# Substitutions in a minibinder against repressor protein CI

The target is repressor protein CI.

Target sequence: MARTELTPQDKEYKKIISSRLNDLLSRSGRKQIDITRSVGIPASTLTGYFKGTRLPSPKNVEKLAEYFNVEKSDIDPRFGRDPKEDDEKPLTRNQKLIAYSIDPDISDEERQAIIEMVQAAKKFRRRI

Starting minibinder sequence: SREELRAELREFRREAMEAVRDDPELAEYASHLLDDFSEFAFDAAAGRGSPEYMEFYVEEFARLLRGSLPAMRAFIRVLREIQ

This is the structural model for those sequences.
């Protein structure tokens, strides 16, 4: 399989997001159907988020954050990201990818592709 | 150009969906991620996108497309068109 499955980290994200969404819904007094009608996320997709079986896309995280009037990072740790307060510096996304690209299990061609992706993201940031 | 970006996004979607076709959960996530990324790509090419979102997409697609060099190369072509 070109991509075997989501990483253990993704499974943890699903759990965290599910827990936070259930808490938000409970505190809001709203029903899941109200979210579907308000922001247009299909009911089956929402059920997956609330049950922790699906990882939300960035746009759906944004819609949910707007609906509940919270930050994206309040729902999905991938956006707030800061992994550890105990560490001197949290790794940026690009630093994680660079570390990933030097994994000895990755092919030279795949490593080069990842480096090119990181370089493109750096170039885009400088454009702004 | 917009035409070139649209063509590269179409090719990227094809390659990415092929890379994940054997895992229905991953394929569903990939489909939604690609929809979001396609919208972002047009905004980014017009000079509007957030660098933080670009970094998010690069990380997610690098993980998602692991083991598929054709899909990674298609992604790189989209990134070049955005520039």
């Amino acid at each position: 399989m070109a991509r075997t499955e989501l990483t253990p980290q993704d499974k943890e994200y699903k759990k965290i997001i599910s827990s936070r969404l259930n808490d938000l819904l409970s505190r809001s007094g709203r029903k899941q159907i109200d979210i579907t009608r308000s922001v247009g996320i299909p009911a089956s997709t929402l059920t997956g988020y609330f049950k922790g079986t699906r990882l939300p896309s960035p746009k759906n995280v944004e819609k949910l954050a707007e609906y509940f009037n919270v930050e994206k990072s309040d729902i999905d740790p991938r956006f707030g990201r800061d992994p550890k307060e105990d560490d001197e510096k949290p790794l940026t996304r690009n630093q994680k990818l660079i570390a990933y690209s030097i994994d000895p299990d990755i092919s030279d061609e795949e490593r080069q592709a990842i480096i090119e992706m990181v370089q493109a993201a750096k170039k885009f940031r400088r454009r702004i | 150009s917009r035409e070139e970006l649209r063509a590269e996004l179409r090719e990227f979607r094809r390659e990415a969906m092929e890379a994940v076709r054997d895992d229905p959960e991953l394929a569903e996530y990939a489909s939604h991620l690609l929809d979001d990324f396609s919208e972002f790509a047009f905004d980014a090419a017009a000079g509007r996108g957030s660098p933080e979102y670009m970094e998010f997409y690069v990380e997610e697609f690098a993980r998602l497309l692991r083991g598929s060099l054709p899909a990674m190369r298609a992604f790189i072509r989209v990134l070049r068109e955005i520039q």

All structures and effects described here are computational predictions, evaluated at the binding interface rather than measured.

## 1. Y29F and M72V

With Y29F and M72V, the design ranks far worse than the start and has no reliable pose. Binder Y29, in helix 2, lies against target L55 and hydrogen-bonds to target R78 through a hydroxyl that phenylalanine lacks. Binder M72, in helix 4, spans target E110, A113, I114 and M117, a long reach for valine. Either change could be responsible.

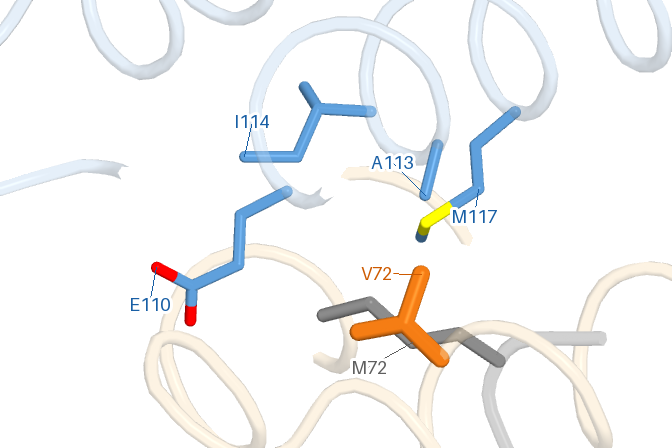
M72V near target E110, A113, I114 and M117, with the old side chain gray, the new one orange and target residues blue. Dashes in these pictures mark polar contacts in a single prediction; the discussion ignores those that don't recur across predictions.

## 2. R63E and L64D

R63E and L64D, both in helix 3, make the modelled interaction much weaker and leave the pose uncertain. Binder R63 forms a salt bridge with target D10, which glutamate cannot reproduce. Binder L64 has no consistent target contact, so any cost of aspartate there may involve the binder's own helix. The start remains the working design.

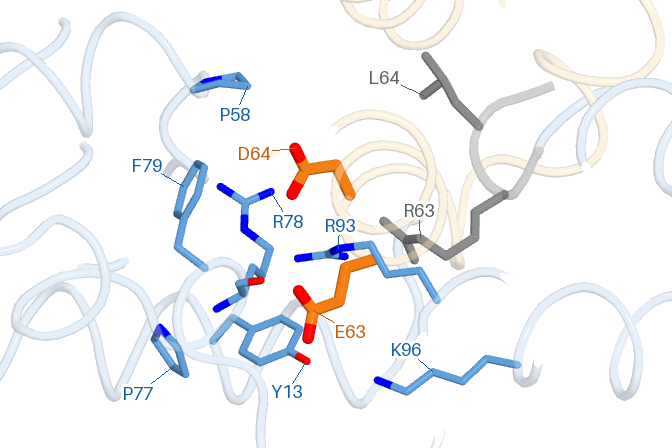
R63E and L64D laid onto the earlier pose, near target Y13, P58, R78 and F79.

## 3. V58L and R73I

The design carrying V58L and R73I ranks far worse, and its placement is unreliable. Binder V58, in helix 3, rests on target L97 and M117, while binder R73, in helix 4, only grazes target E109. Leucine may be too large for that hydrophobic site, although the pair does not isolate it.

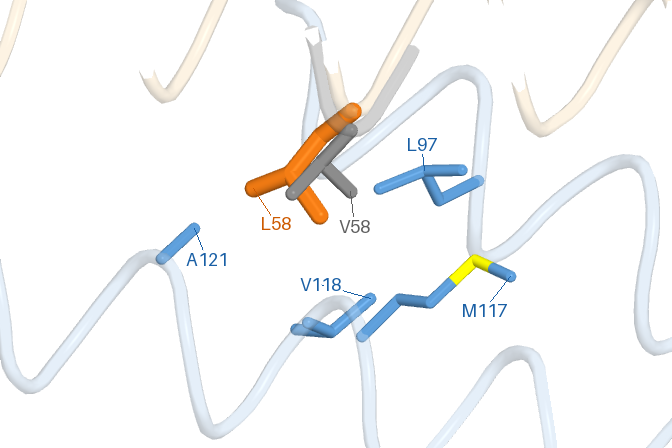
V58L beside target L97, M117, V118 and A121.

## 4. L26I, E59D and L64D

Combining L26I, E59D and L64D gives a much weaker modelled interaction with no dependable pose. Binder L26, in helix 2, contacts target L6. Binder E59, in helix 3, lies along target R93 and L97 and pairs with the arginine's charge; aspartate has less reach. L64D also appears in design 2, which makes it a suspect without proving its role.

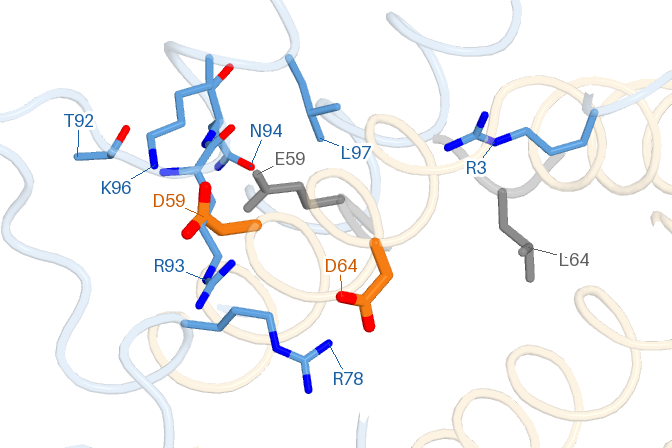
E59D and L64D laid onto the earlier pose, near target R78, R93, K96 and L97.

## 5. Y29D and I76L

With Y29D and I76L, the design ranks better. Binder position 29 leaves target L55 and R78 for a salt bridge with target K14, despite the like charge of target D10 nearby. In helix 4, binder L76 keeps the isoleucine's contacts with target A113, E116 and M117. Binder E25 and E52 also gain salt bridges to target K11 and K72, while several helix 2 contacts are lost. The new charge pairs may explain the gain, and both substitutions enter the working design.

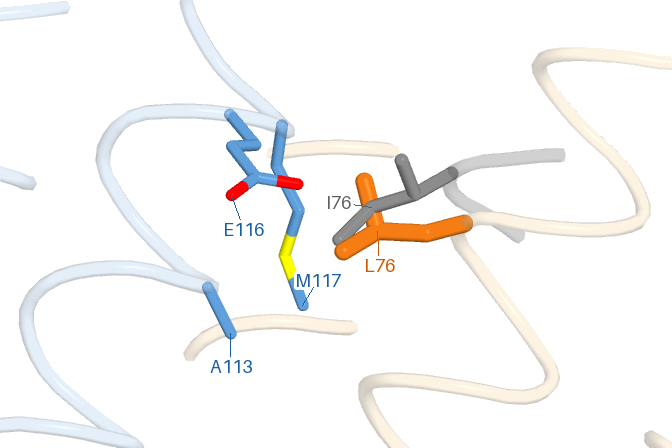
I76L against target A113, E116 and M117.

## 6. H32Q and E59L

The modelled interaction gets stronger with H32Q and E59L. In helix 2, binder H32 rests on target R54, whereas glutamine hydrogen-bonds to target Y49 and N60. Binder E59, by now paired with target K96, becomes a leucine lying against target R93 and L97. Leucine plausibly suits the neighbouring leucine and the arginine's hydrocarbon stem, though binder E25 and E28 also pick up contacts with target R54. Both substitutions carry forward.

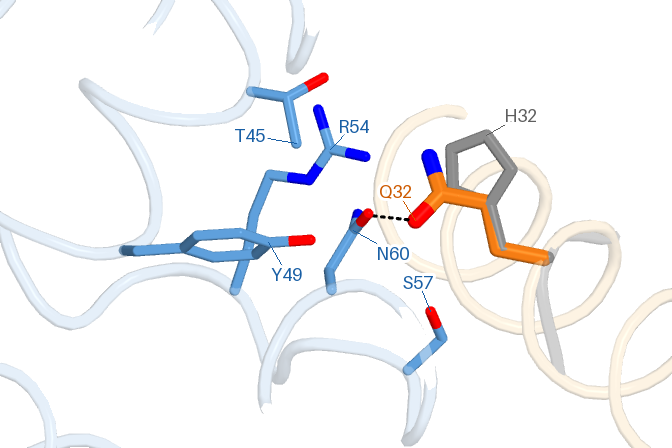
H32Q near target Y49, R54 and N60, with the old binder laid onto the new pose.

## 7. L26A and D29N

L26A together with D29N ranks worse than the working design. Binder D29 currently forms a salt bridge with target R54 and a hydrogen bond to the target L55 backbone. Neutral asparagine hydrogen-bonds to target D10 and K14 instead, and binder E25 and E28 also leave target R54. Binder position 26 only brushes the target with either side chain. The lost charge pairing may contribute.

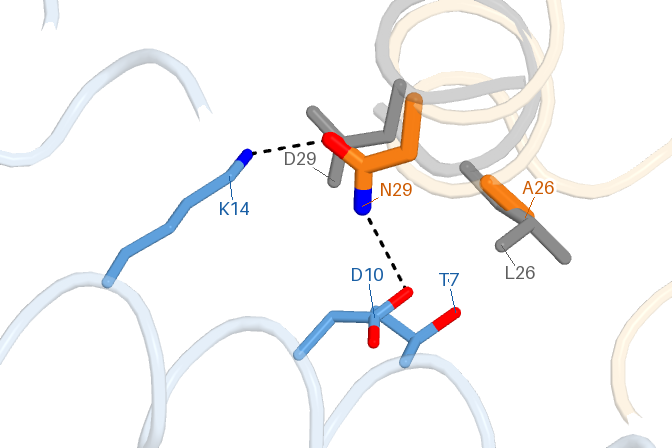
D29N and L26A near target T7, D10 and K14, with the old binder laid onto the new pose.

## 8. A44R, E52Q and M54R

A44R, E52Q and M54R greatly weaken the modelled interaction, and the pose shifts. At the end of helix 2, binder position 44 loses its contact with target F124 and its backbone hydrogen bond to target R127. In helix 3, binder Q52 gives up the salt bridge to target R125. The arginine replacing binder M54 keeps target A121 and hydrogen-bonds to the target A120 backbone, but leaves F124. Added charge probably suits this nonpolar patch poorly.

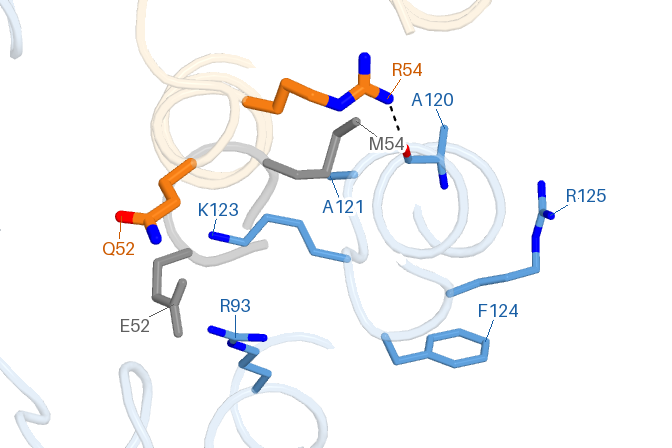
M54R and E52Q near target A120, A121, F124 and R125.

## 9. A62I and G67N

The design with A62I and G67N ranks far worse. In helix 3, binder I62 makes fuller contact with target I114 and M117 than alanine does. In the following loop, binder G67 hydrogen-bonds through its backbone to target E110, whereas asparagine only skims target I106 and E110. The loop may need glycine's conformational freedom, or isoleucine may crowd the site. The binder A44 hydrogen bond to target R127 also disappears.

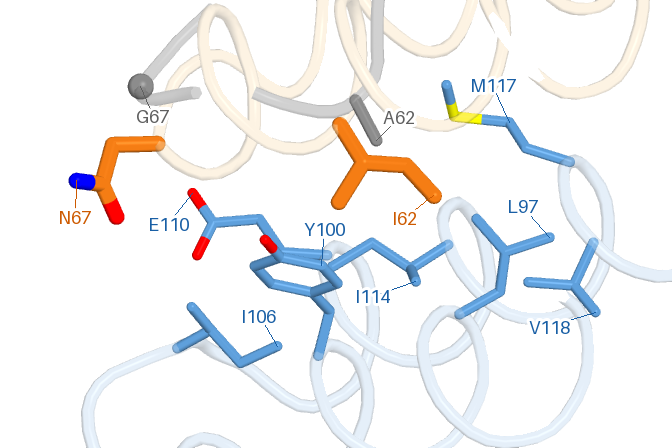
A62I and G67N near target I106, E110, I114 and M117.

## 10. V58I and R80S

V58I and R80S leave the modelled interaction much weaker. Binder I58 retains target L97 and M117 and adds target A121. In helix 4, binder S80 loses the arginine's salt bridge with target E116, a plausible cost. Both enlargements of binder V58 accompany large drops, so space may be limited there, but neither comes alone.

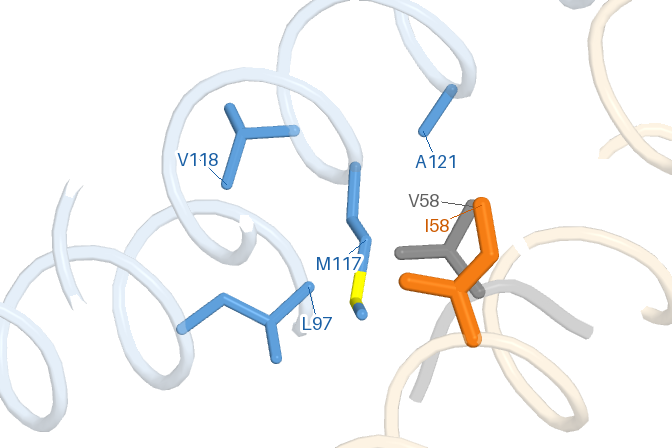
V58I among target L97, M117, V118 and A121.

## 11. D29L and Y53M

With D29L and Y53M, the ranking is far worse. Binder L29 touches target L55 but cannot keep aspartate's hydrogen bond to that backbone or its salt bridge to target R54. In helix 3, binder M53 stays against target F79 while losing tyrosine's hydrogen bonds to target E62 and K72. Nonpolar contact apparently does not compensate for these polar interactions.

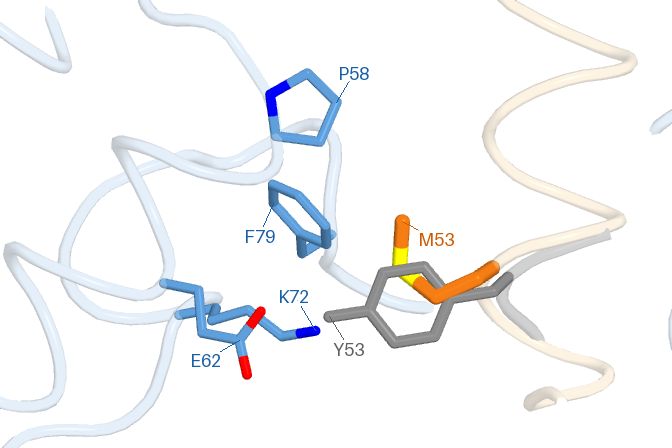
Y53M near target P58, E62, K72 and F79.

## 12. S50F and P51W

Introducing S50F and P51W weakens the modelled interaction. In the loop before helix 3, binder F50 only grazes target F124, as serine does. Binder W51 meets target F124 and R125, as proline does. The large rings find no new partners, and binder L33 loses contact with target P58. The local contacts do not explain the decline.

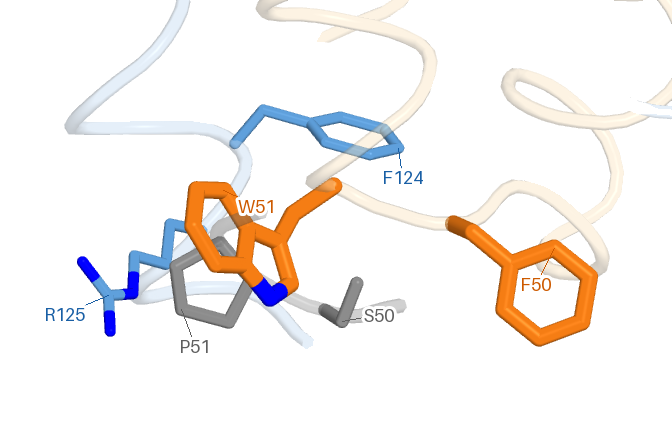
P51W and S50F beside target F124 and R125.

## 13. L33A and M54K

L33A with M54K ranks far worse, and the pose moves. In helix 2, binder A33 no longer reaches target P58. Binder K54 keeps methionine's contact with target F124 but loses target A121. As in design 8, a positive charge at this nonpolar site accompanies a displaced binder, suggesting a mismatch, although the shortened side chain at position 33 may share the blame.

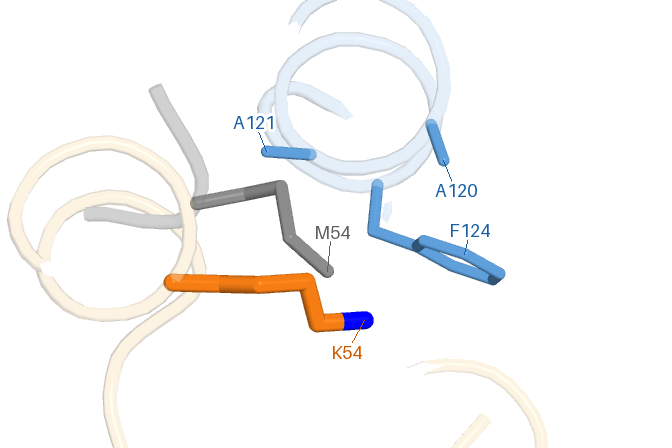
M54K near target A120, A121 and F124.

## 14. E8L, Q32Y and P51A

E8L, Q32Y and P51A strengthen the modelled interaction. Binder Y32 trades hydrogen bonds with target Y49 and N60 for contact with target R54, whose charged group can suit an aromatic ring. Binder A51 meets target R125 and I128 instead of F124 and R125. Binder position 8, in helix 1, stays off the interface, while binder E25 moves from target R54 to T7 and K11. No one substitution can be credited, and all three join the working design.

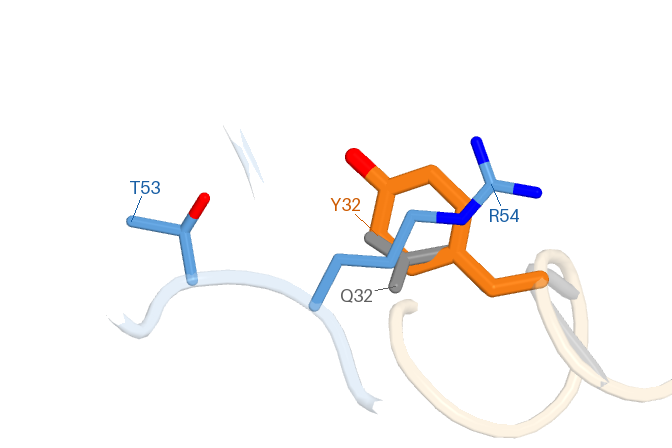
Q32Y beside target T53 and R54, with the old binder laid onto the new pose.

## 15. D43Q and E52W

The pair D43Q and E52W ranks far worse. In helix 2, binder Q43 loses aspartate's salt bridge to target K59. Binder W52 lies against target R78, F79 and R93, replacing glutamate's salt bridges to target K72 and R93. These basic surfaces seem to prefer acidic partners to extra aromatic contact, consistent with the drop that accompanies E52Q.

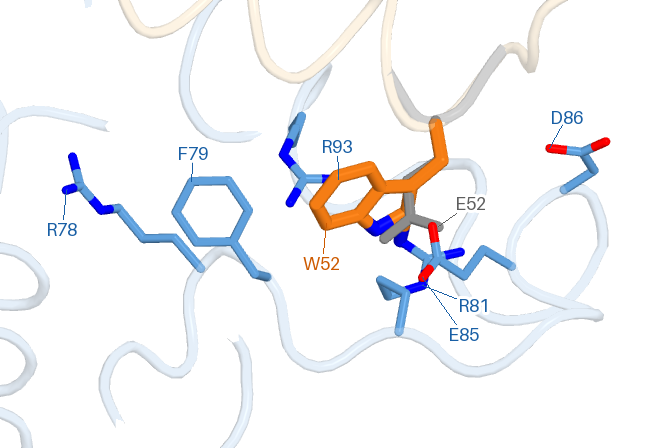
E52W near target R78, F79 and R93, with the old binder laid onto the new pose.

## 16. M54L and L76T

The modelled interaction gets weaker with M54L and L76T. Binder L54 preserves the contacts with target A121 and F124. Binder T76, smaller and more polar than leucine, makes only slight contact with target A113, E116 and M117. Looser packing there is a plausible cause, though binder F40 also loses target F124, and binder A44 its hydrogen bond to target R127.

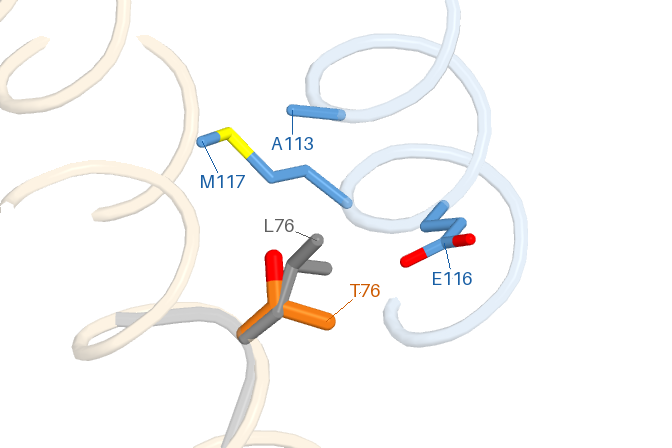
L76T facing target A113, E116 and M117.

## 17. L65V and R80E

This design, with L65V and R80E, ranks worse. Binder position 65, in helix 3, only brushes target R3 before and after. At binder position 80, the salt bridge with target E116 gives way to neighbouring negative charges. That reversal is the likelier cause, and it fits the decline seen when serine removes the same bridge.

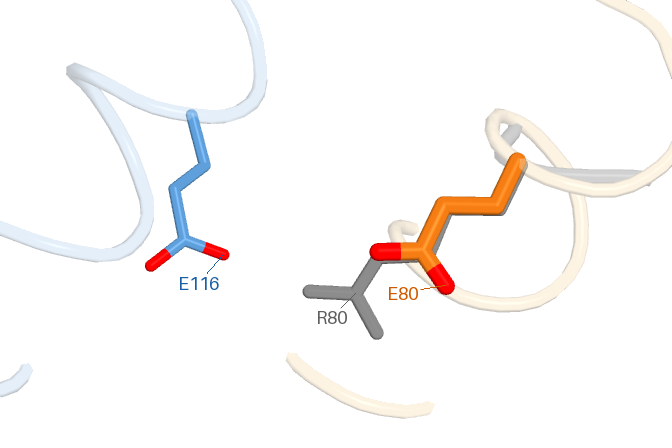
R80E beside target E116.

## 18. D29E and D36R

D29E and D36R, both in helix 2, make the modelled interaction far weaker. Binder D29 is now paired with target K14, near target D10; the longer glutamate lies against target P58 instead. Binder D36 touches target S57 and pairs with target R54, whereas arginine has no consistent partner. Binder Y32 also leaves target R54. Charge reversal beside that arginine may unsettle the helix's placement.

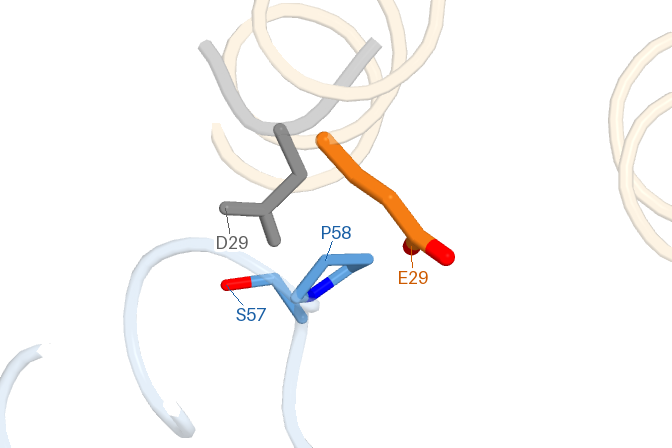
D29E near target S57 and P58, with the old binder laid onto the new pose.

## 19. F56D, R66W and Q83S

With F56D, R66W and Q83S, the design ranks far worse. In helix 3, binder F56 contacts target P58, R78, F79 and R93; aspartate loses R78 but forms salt bridges with target K72 and R93. In the loop, binder W66 keeps target I106 and adds target M1 and I102, but loses the salt bridge to target D103 and the backbone hydrogen bond to target R3. Terminal binder S83 adds target F124 but loses a backbone hydrogen bond to target R127. The new contacts apparently do not repay these losses.

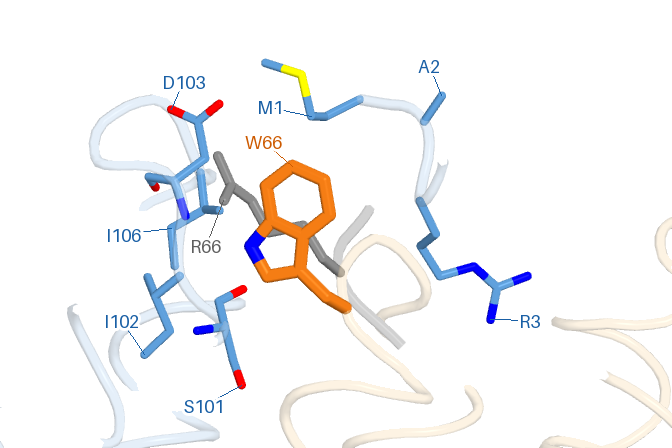
R66W near target M1, R3, I102, D103 and I106.

## The resulting design

Design 14 is the best overall. It carries E8L, Y29D, H32Y, P51A, E59L and I76L, ranks far better than the start and has a confidently predicted interface.

Final sequence: SREELRALLREFRREAMEAVRDDPELAEDASYLLDDFSEFAFDAAAGRGSAEYMEFYVLEFARLLRGSLPAMRAFLRVLREIQ

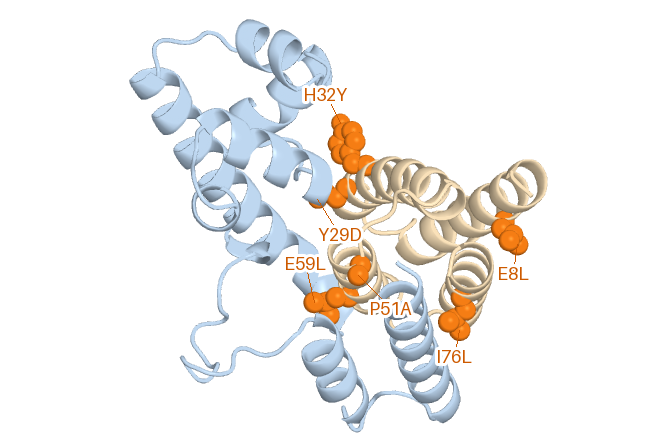
The whole final complex, with the target pale blue, the binder pale orange and side chains that differ from the start as orange spheres.

## What the predictions favor

Every design changes several residues, so these preferences are inferences.

The predictions favor a closely fitted hydrophobic face. Binder V58, L59, M72, F75, L76 and L79 cover the region around target L97, A113 and M117, while binder F40, A44 and M54 meet target F124. Valine suits binder position 58, leucine 59 and 76, and methionine 54. Aromatic rings are favored at binder Y32 against target R54, and at Y53 and F56 around target P58.

Around that face, the predictions favor complementary charges. Binder D29, D36, D43 and E52 supply acids for target K14, R54, K59 and K72/R93, respectively. Binder R66 and R80 answer target D103 and E116. Small residues fit at binder A51 and at G67, whose backbone hydrogen-bonds to target E110.

The changes to avoid are positive charge at binder position 54, aspartate at 64, extra bulk at 50, 51, 58 or 62, and smaller side chains at 33, 56, 72 or 76. Neutralizing or reversing the paired charges is also generally disfavored, even when the replacement touches more of the target.